# Antibody Fv design against a gammaproteobacterial ASCH domain-containing protein

Target sequence (its residues carry no prefix): MDKITFFSRLETQIITGKKTATIRDHSESNFSVGQVLNAYTYEGNQKICQIEILSVEPVEFNELNRTHAKAEIYHLFSF

Starting Fv (heavy chain H:, light chain L:, each numbered sequentially): VH: QVQLQQSGADLVRPGASVKLSCTASGFTFTNYTMHWVKQRPEQGLEWIGRIIIDDGDTKYAPKFQDKATLTADTSSNTAYLQLSSLTSEDTAVYYCGRSNTFESWGQGTTLTVSS VL: DIVMTQSQKLMSTSVGDRVSITCKASQIIDYLLAWYQQKPGQSPKPLIYLASKRHTGVPDRFTGSGSGTDFTLTINNVQSDDLADYFCLQPYNEPTTFGAGTKLELK

A model of the two together, with the target as the first chain:
Amino acid sequence: MDKITFFSRLETQIITGKKTATIRDHSESNFSVGQVLNAYTYEGNQKICQIEILSVEPVEFNELNRTHAKAEIYHLFSF
Amino acid sequence: QVQLQQSGADLVRPGASVKLSCTASGFTFTNYTMHWVKQRPEQGLEWIGRIIIDDGDTKYAPKFQDKATLTADTSSNTAYLQLSSLTSEDTAVYYCGRSNTFESWGQGTTLTVSS
Amino acid sequence: DIVMTQSQKLMSTSVGDRVSITCKASQIIDYLLAWYQQKPGQSPKPLIYLASKRHTGVPDRFTGSGSGTDFTLTINNVQSDDLADYFCLQPYNEPTTFGAGTKLELK
């Protein structure tokens, strides 16, 4: 089972299902639609919950300072 | 390619139990959830529940809490739906589906409960 | 539980027509809505996810729109192959719930 981390301040939003999307740099992640992940806090590596990827949407970063930078918006379902 | 192969049609008597199967291929079974859905012509589609394959965690719709039991066998990539105390109301087509996205569905298993 | 209502049970149409099938959620579900096609004796086939995005291989005459509570599946230039049941699904909350379906048939 793959892992994803969030800052601790987001833990309540994730558990209650209020954090429904996250953006990750393409180099950081390559999650698939439907995949289940274990969510942990970044600071203390404490388990938050399991989540499911509902969708993956590619986006591009600001071109003024970077070229070829790519990221994905992941829509999330929290168990 | 993702495939969900369900067990064949079954005819059973009231009061019995049945165990329907859904065998997965084309993806890492333990990375996903399996969902089960009941379909009757006049009742439409009803969500039975889901199992998180990796740790066996289950959730059921309240209507099915005392009727259905979901399990998975990771060695055979197979999810199971067990239905107990069968009545004529359990006569339906049952589908398995991968993940809340339901991008992949099994072909369905017809269950007939008859005296 | 989130109730998904499809107010039309049956719609009659002709080849070449434009039809719109509606789905209403009992609470705001943002854009977390999917559409499926089901023909007799077959399992559901995914059409639309996230209210408006087509699944791979779905013809572009199928379009999804809406957000919040009111959603529409539009079929342009209806073909005989499009005659089926169509239903919506919300993956916003458990339990996952489904619309009762809209049957599309030829006049």

All structures and rankings here were computed, and none was confirmed by experiment.

## Step 1: H:Y32→I, H:R50→Y, H:I52→L, L:L50→I

In CDR-H1, H:Y32 lay against target G34 and Q35. In CDR-H2, H:R50 touched F79 and H:I52 touched Q50 and F79, while L:L50 of CDR-L2 met S55. The variant ranked far worse than the start. It could not be placed reliably on the target, so no single edit could be blamed.

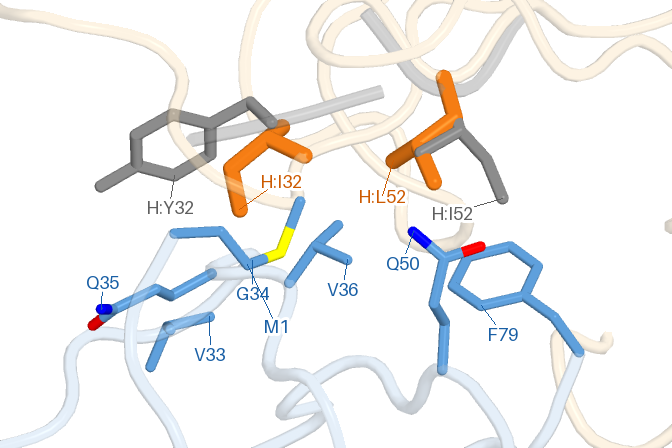
H:Y32→I and H:I52→L, overlaid on the earlier pose near G34, Q35, Q50 and F79, with old side chains gray, new ones orange and target residues blue. Only one of the repeated predictions is pictured each time, with dashes for its possible hydrogen bonds; the discussion ignores those that don't recur across predictions.

## Step 2: H:S99→T, L:Y31→D, L:Y92→I, L:N93→Q

H:S99 of CDR-H3 hydrogen-bonded to the G34 backbone, and L:Y31 of CDR-L1 to H75. In CDR-L3, L:Y92 and L:N93 only grazed F77. This set ranked worse. H:T99 touched G34 without the bond, L:D31 found no stable partner, and the CDR-L3 pair stayed marginal. H:N100 also lost a hydrogen bond to E52, so the cost may have come from several weakened polar contacts.

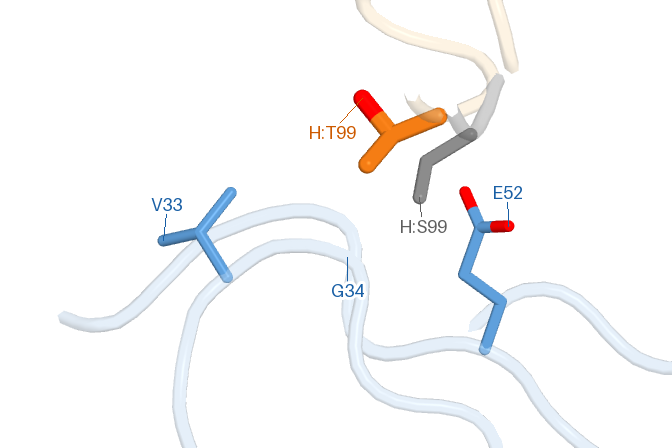
H:S99→T beside target V33, G34 and E52.

## Step 3: H:T33→I

H:T33 in CDR-H1 hydrogen-bonded to E52 and rested against F79. Isoleucine ranked worse. It kept the F79 contact, but H:R50, H:S99 and H:T101 each lost a packing contact. Isoleucine shares threonine's branching but lacks its hydroxyl, which probably deprived the E52 carboxylate of a useful partner.

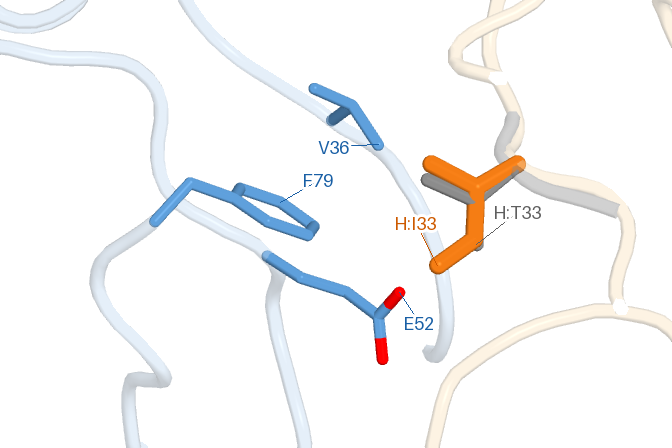
H:T33→I with target V36, E52 and F79.

## Step 4: H:R50→F, H:I52→W, H:N100→D, L:Y92→W

H:R50 and H:I52 both lay against F79, H:N100 bonded to E52 through backbone and side chain, and L:Y92 brushed F77. The combination ranked far worse, with no dependable binding geometry. Crowding by the new rings or repulsion between H:D100 and E52 could have contributed, but neither was tested alone.

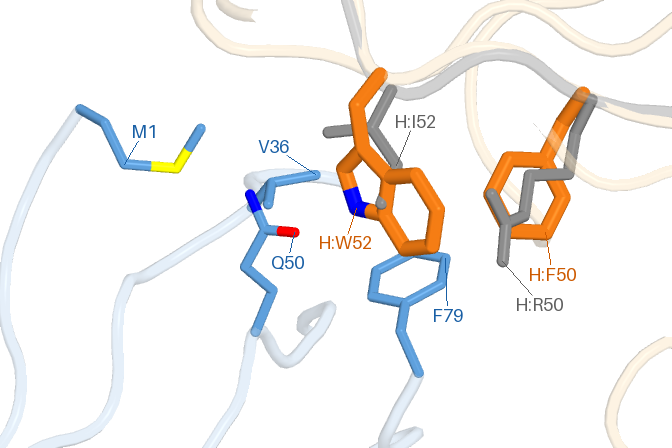
H:I52→W and H:R50→F, overlaid on the earlier pose near Q50 and F79.

## Step 5: H:I52→N, H:D54→M, H:S99→N, L:Y92→F

The original residues touched Q50 and F79 (H:I52), M1 (H:D54), G34 (H:S99) and, faintly, F77 (L:Y92). The result ranked far worse. Its placement on the target was too uncertain for contacts to explain the drop.

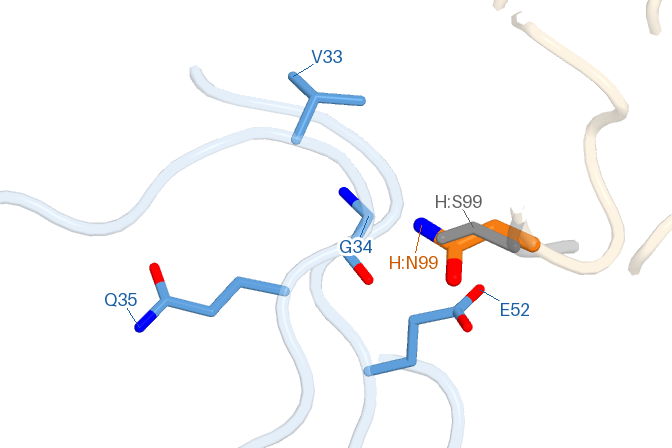
H:S99→N, overlaid on the earlier pose near V33, G34, Q35 and E52.

## Step 6: H:R50→V

H:R50 reached from CDR-H2 to the F79 ring. With valine there, the design ranked worse. H:V50 made no consistent target contact and was probably too short to span the gap.

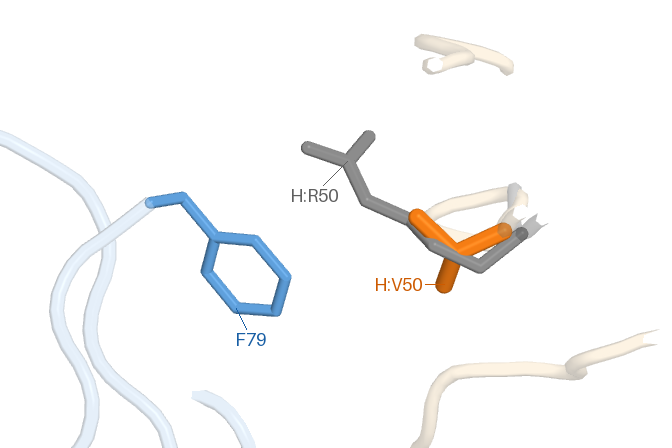
H:R50→V and target F79.

## Step 7: L:Y31→D

L:Y31 packed against H75 and hydrogen-bonded to it. On its own, this edit ranked about the same and was not kept. L:D31 formed a salt bridge with target K19, which L:L32 now touched too, while H:N100 and H:T101 lost some packing. One set of contacts seemed to offset another, suggesting that this edit alone did not account for step 2.

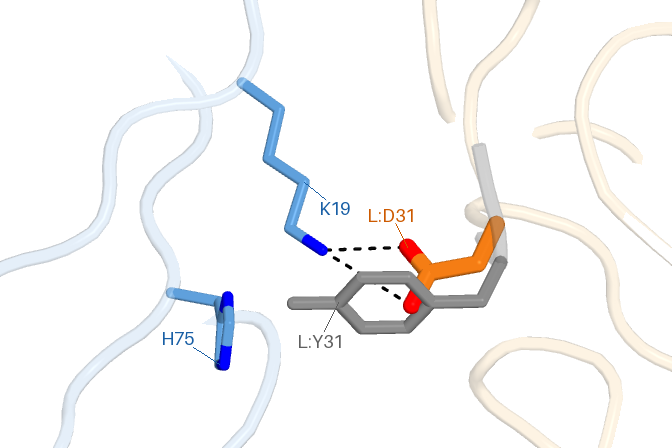
L:Y31→D with target K19 and H75.

## Step 8: H:D54→N

H:D54 in CDR-H2 touched the target's first residue, M1. The ranking was essentially unchanged, and the start remained the running best. Asparagine made the same contact, so the negative charge appeared to matter little.

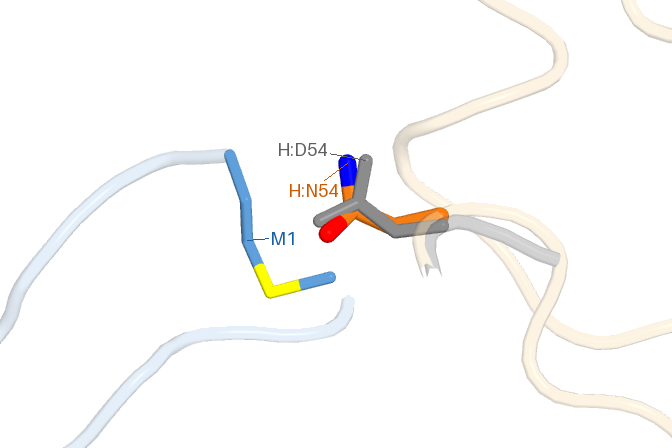
H:D54→N next to target M1.

## Step 9: H:R50→L, H:I52→V, H:D55→E, L:Y31→L

H:R50 and H:I52 met F79, H:D55 hydrogen-bonded to Q50, and L:Y31 bonded to H75. Together the edits ranked worse. No trustworthy arrangement of the complex emerged. Shortening both CDR-H2 residues at F79 was a possible cause, though not an isolated one.

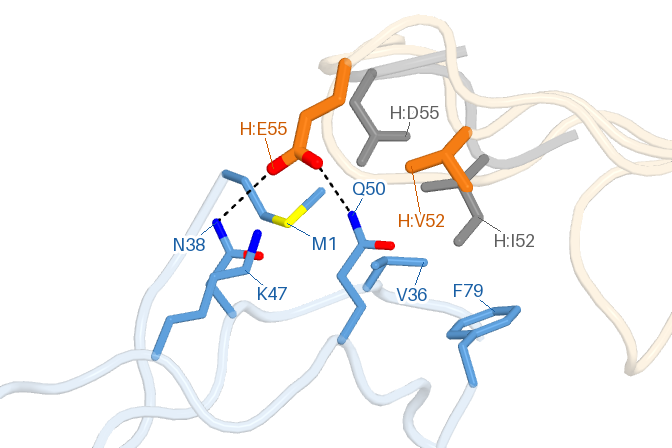
H:D55→E and H:I52→V near target V36, Q50 and F79.

## Step 10: H:Y32→N, H:T33→S, H:D54→Y, H:T101→A

H:Y32 covered G34 and Q35, H:T33 met E52 and F79, H:D54 touched M1, and H:T101 of CDR-H3 lay against V33 and L54. This variant ranked far worse and had no reliable docked position. Three edits shrank contacting side chains, which may have removed too much packing at once.

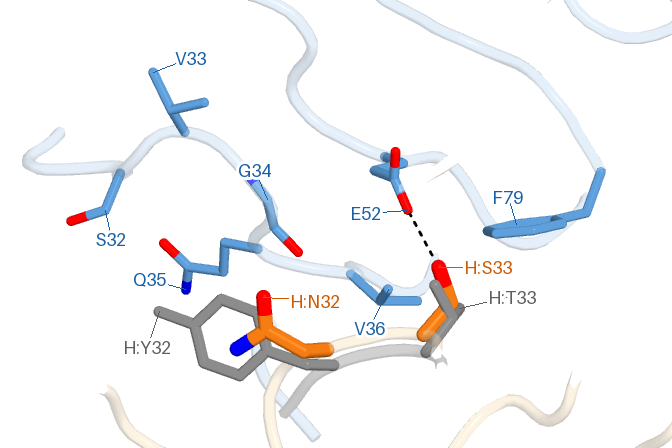
H:Y32→N and H:T33→S near target G34, Q35, E52 and F79.

## Step 11: L:P91→I

L:P91 in CDR-L3 only skimmed L54 and F77. Isoleucine ranked better and became the running best. L:I91 packed against L54, although L:L32 lost its contact with that residue and L:L50 lost S55. A branched hydrocarbon side chain with more reach probably suited the target's leucine better than the compact proline ring.

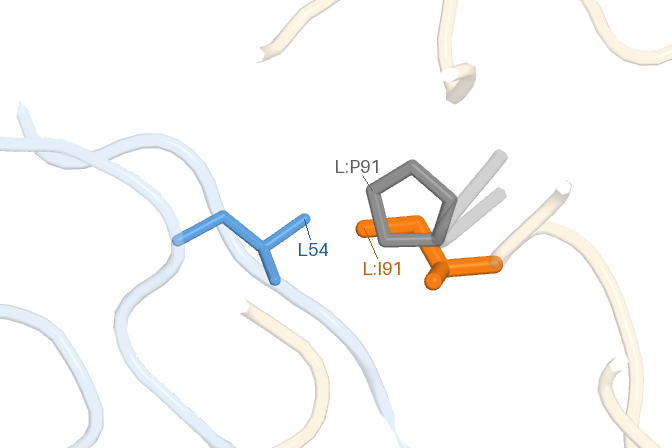
L:P91→I beside target L54.

## Step 12: H:S99→G, H:E103→L, L:I91→P, L:N93→S

In the running best, H:S99 bonded to G34, H:E103 of CDR-H3 grazed V33, L:I91 packed against L54, and L:N93 had no regular partner. The set ranked about level and was not adopted. H:L103 packed against V33, and L:L32 and L:L50 regained their earlier contacts. Those gains may have balanced the loss of the L:I91 packing, the G34 bond and an H:N100 bond to E52.

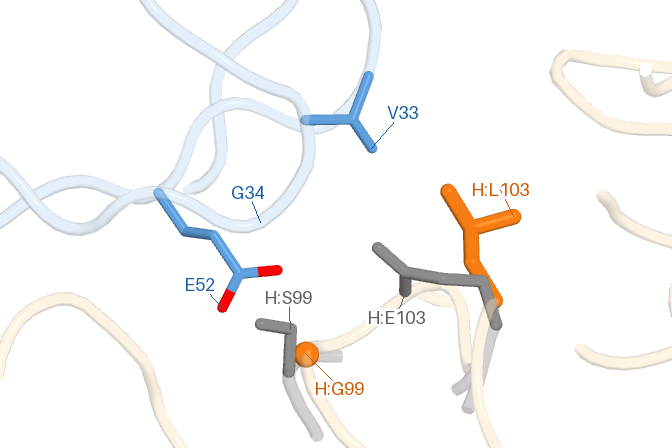
H:S99→G and H:E103→L with target V33, G34 and E52.

## Step 13: H:S99→K

H:S99 sat against G34, hydrogen-bonded to its backbone. Lysine ranked far worse, and the complex could no longer be modelled with confidence. Since glycine had been tolerated in the combination of step 12, lack of room for a long, charged side chain seemed a likelier cause than the missing hydroxyl.

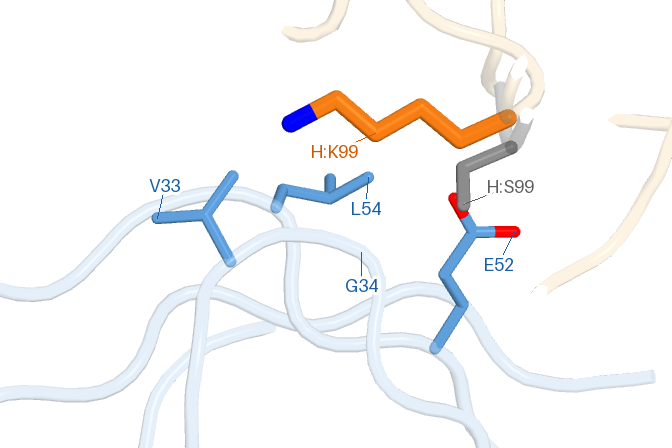
H:S99→K near target V33, G34, E52 and L54.

## Step 14: H:R50→E

This edit reversed the charge of the arginine lying against F79. It ranked worse. H:E50 hardly reached F79, and H:T33 lost its bond to E52. As with valine, reduced reach was a likely factor, and an added negative charge may also have been unwelcome in the neighbourhood of E52.

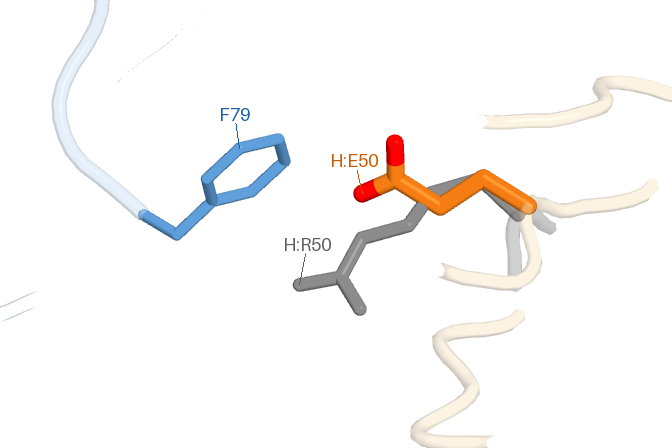
H:R50→E and target F79.

## Step 15: H:N31→H, H:Y32→R, H:R50→S, L:K53→R

H:N31 in CDR-H1 made a backbone-to-backbone hydrogen bond with V36. H:Y32 covered G34 and Q35, H:R50 touched F79, and L:K53 of CDR-L2 formed a salt bridge with E57. The design ranked far worse, leaving no credible pose to inspect. Shortening H:R50 had been costly before, but its share here was unknown.

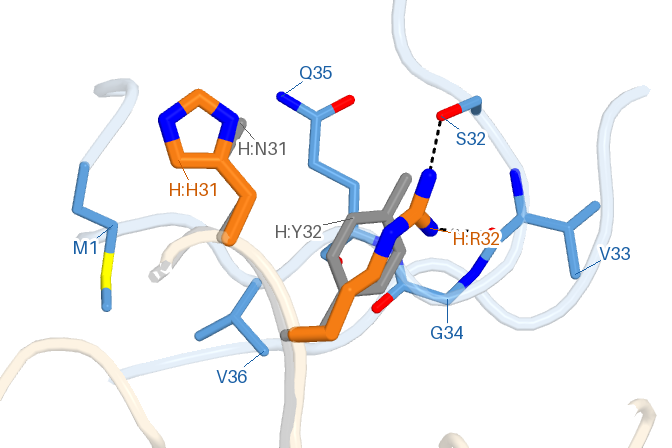
H:Y32→R and H:N31→H near target G34, Q35 and V36.

## Step 16: H:N100→T

H:N100 packed against E52 and bonded to it through both backbone and side chain. Threonine ranked better and joined L:I91 in the running best. Both bonds survived, with a hydroxyl replacing the amide. H:E103 gained packing on V33, while H:S99 and H:T101 loosened against G34 and L54. The contacts did not clearly explain the gain, though a branched residue may have steadied the loop.

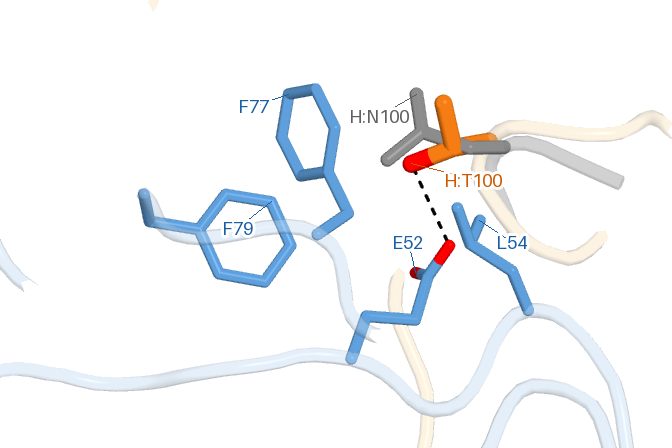
H:N100→T with target E52, L54, F77 and F79.

## Step 17: L:K53→R

L:K53 paired with the carboxylate of E57. Arginine made no real difference to the ranking, so the running best stood. It kept the salt bridge and added a hydrogen bond to S55, suggesting that either positive side chain served and that the extra bond was worth little.

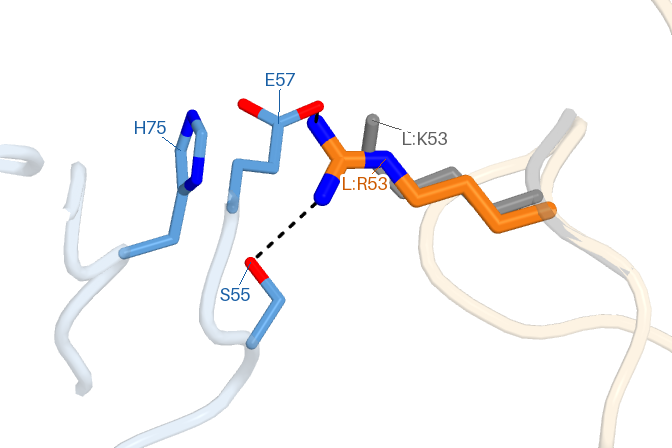
L:K53→R with target S55, E57 and H75.

## Step 18: H:D54→G, H:T101→L, L:L50→F, L:K53→R

H:D54 touched M1, and H:T101 by now only brushed E52 and L54. L:L50 lay against L54 and H75, and L:K53 paired with E57. The four edits ranked better and were carried forward. H:L101 packed against L54, L:F50 spanned L54, S55 and H75, L:R53 held the salt bridge, and H:G54 nearly lost touch with M1. Fuller nonpolar coverage of L54 was a plausible reason, but only L:K53→R had been tried alone, without effect, so no edit could take individual credit.

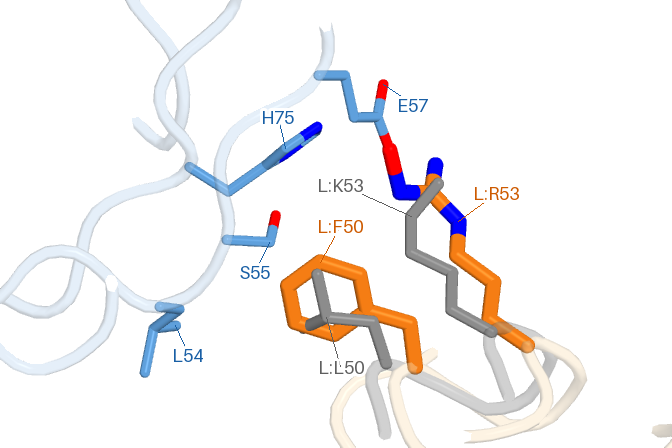
L:L50→F and L:K53→R with target L54, S55, E57 and H75.

## The final design

The overall best combined L:P91→I, H:N100→T, H:D54→G, H:T101→L, L:L50→F and L:K53→R. It ranked far better than the start, and its interface was predicted with confidence.

Final sequence: VH: QVQLQQSGADLVRPGASVKLSCTASGFTFTNYTMHWVKQRPEQGLEWIGRIIIGDGDTKYAPKFQDKATLTADTSSNTAYLQLSSLTSEDTAVYYCGRSTLFESWGQGTTLTVSS VL: DIVMTQSQKLMSTSVGDRVSITCKASQIIDYLLAWYQQKPGQSPKPLIYFASRRHTGVPDRFTGSGSGTDFTLTINNVQSDDLADYFCLQIYNEPTTFGAGTKLELK

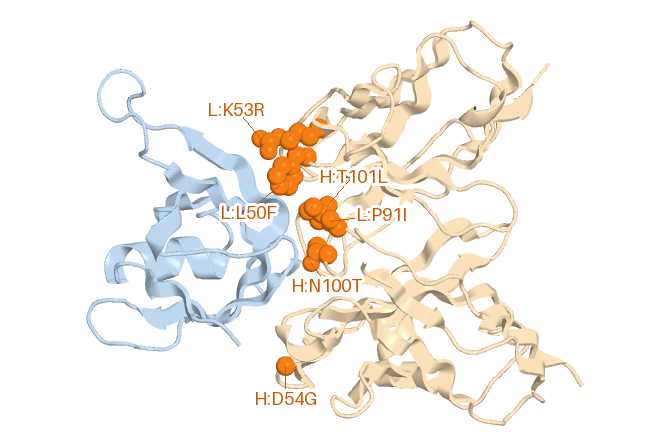
The whole final complex, with the target pale blue, the binder pale orange and side chains that differ from the start as orange spheres.

## What the predictions favor against this target

The predictions favor nonpolar side chains around L54. Isoleucine at L:91 helped by itself, while H:L101 and L:F50 helped as part of a group. E52 is best served by hydrogen-bond donors, with threonine preferred at both H:33 and H:100. F79 favors the long arginine at H:50, alongside H:I52.

The strand from G34 to V36 is held by the H:N31 backbone, the H:Y32 ring and a small residue at H:99. H:D55 bonds to Q50, H:E103 touches V33 and L:E94 touches F77, though none of these three was tested alone. Lysine or arginine at L:53 suits E57, and H:54 and L:31 appear more permissive.

The predictions argue against removing the H:33 hydroxyl, placing a short or acidic residue at H:50, or putting a long, charged one at H:99. Every combination that changed H:Y32 or H:I52 also ranked worse or far worse, so both are best retained, although their individual roles remain unresolved.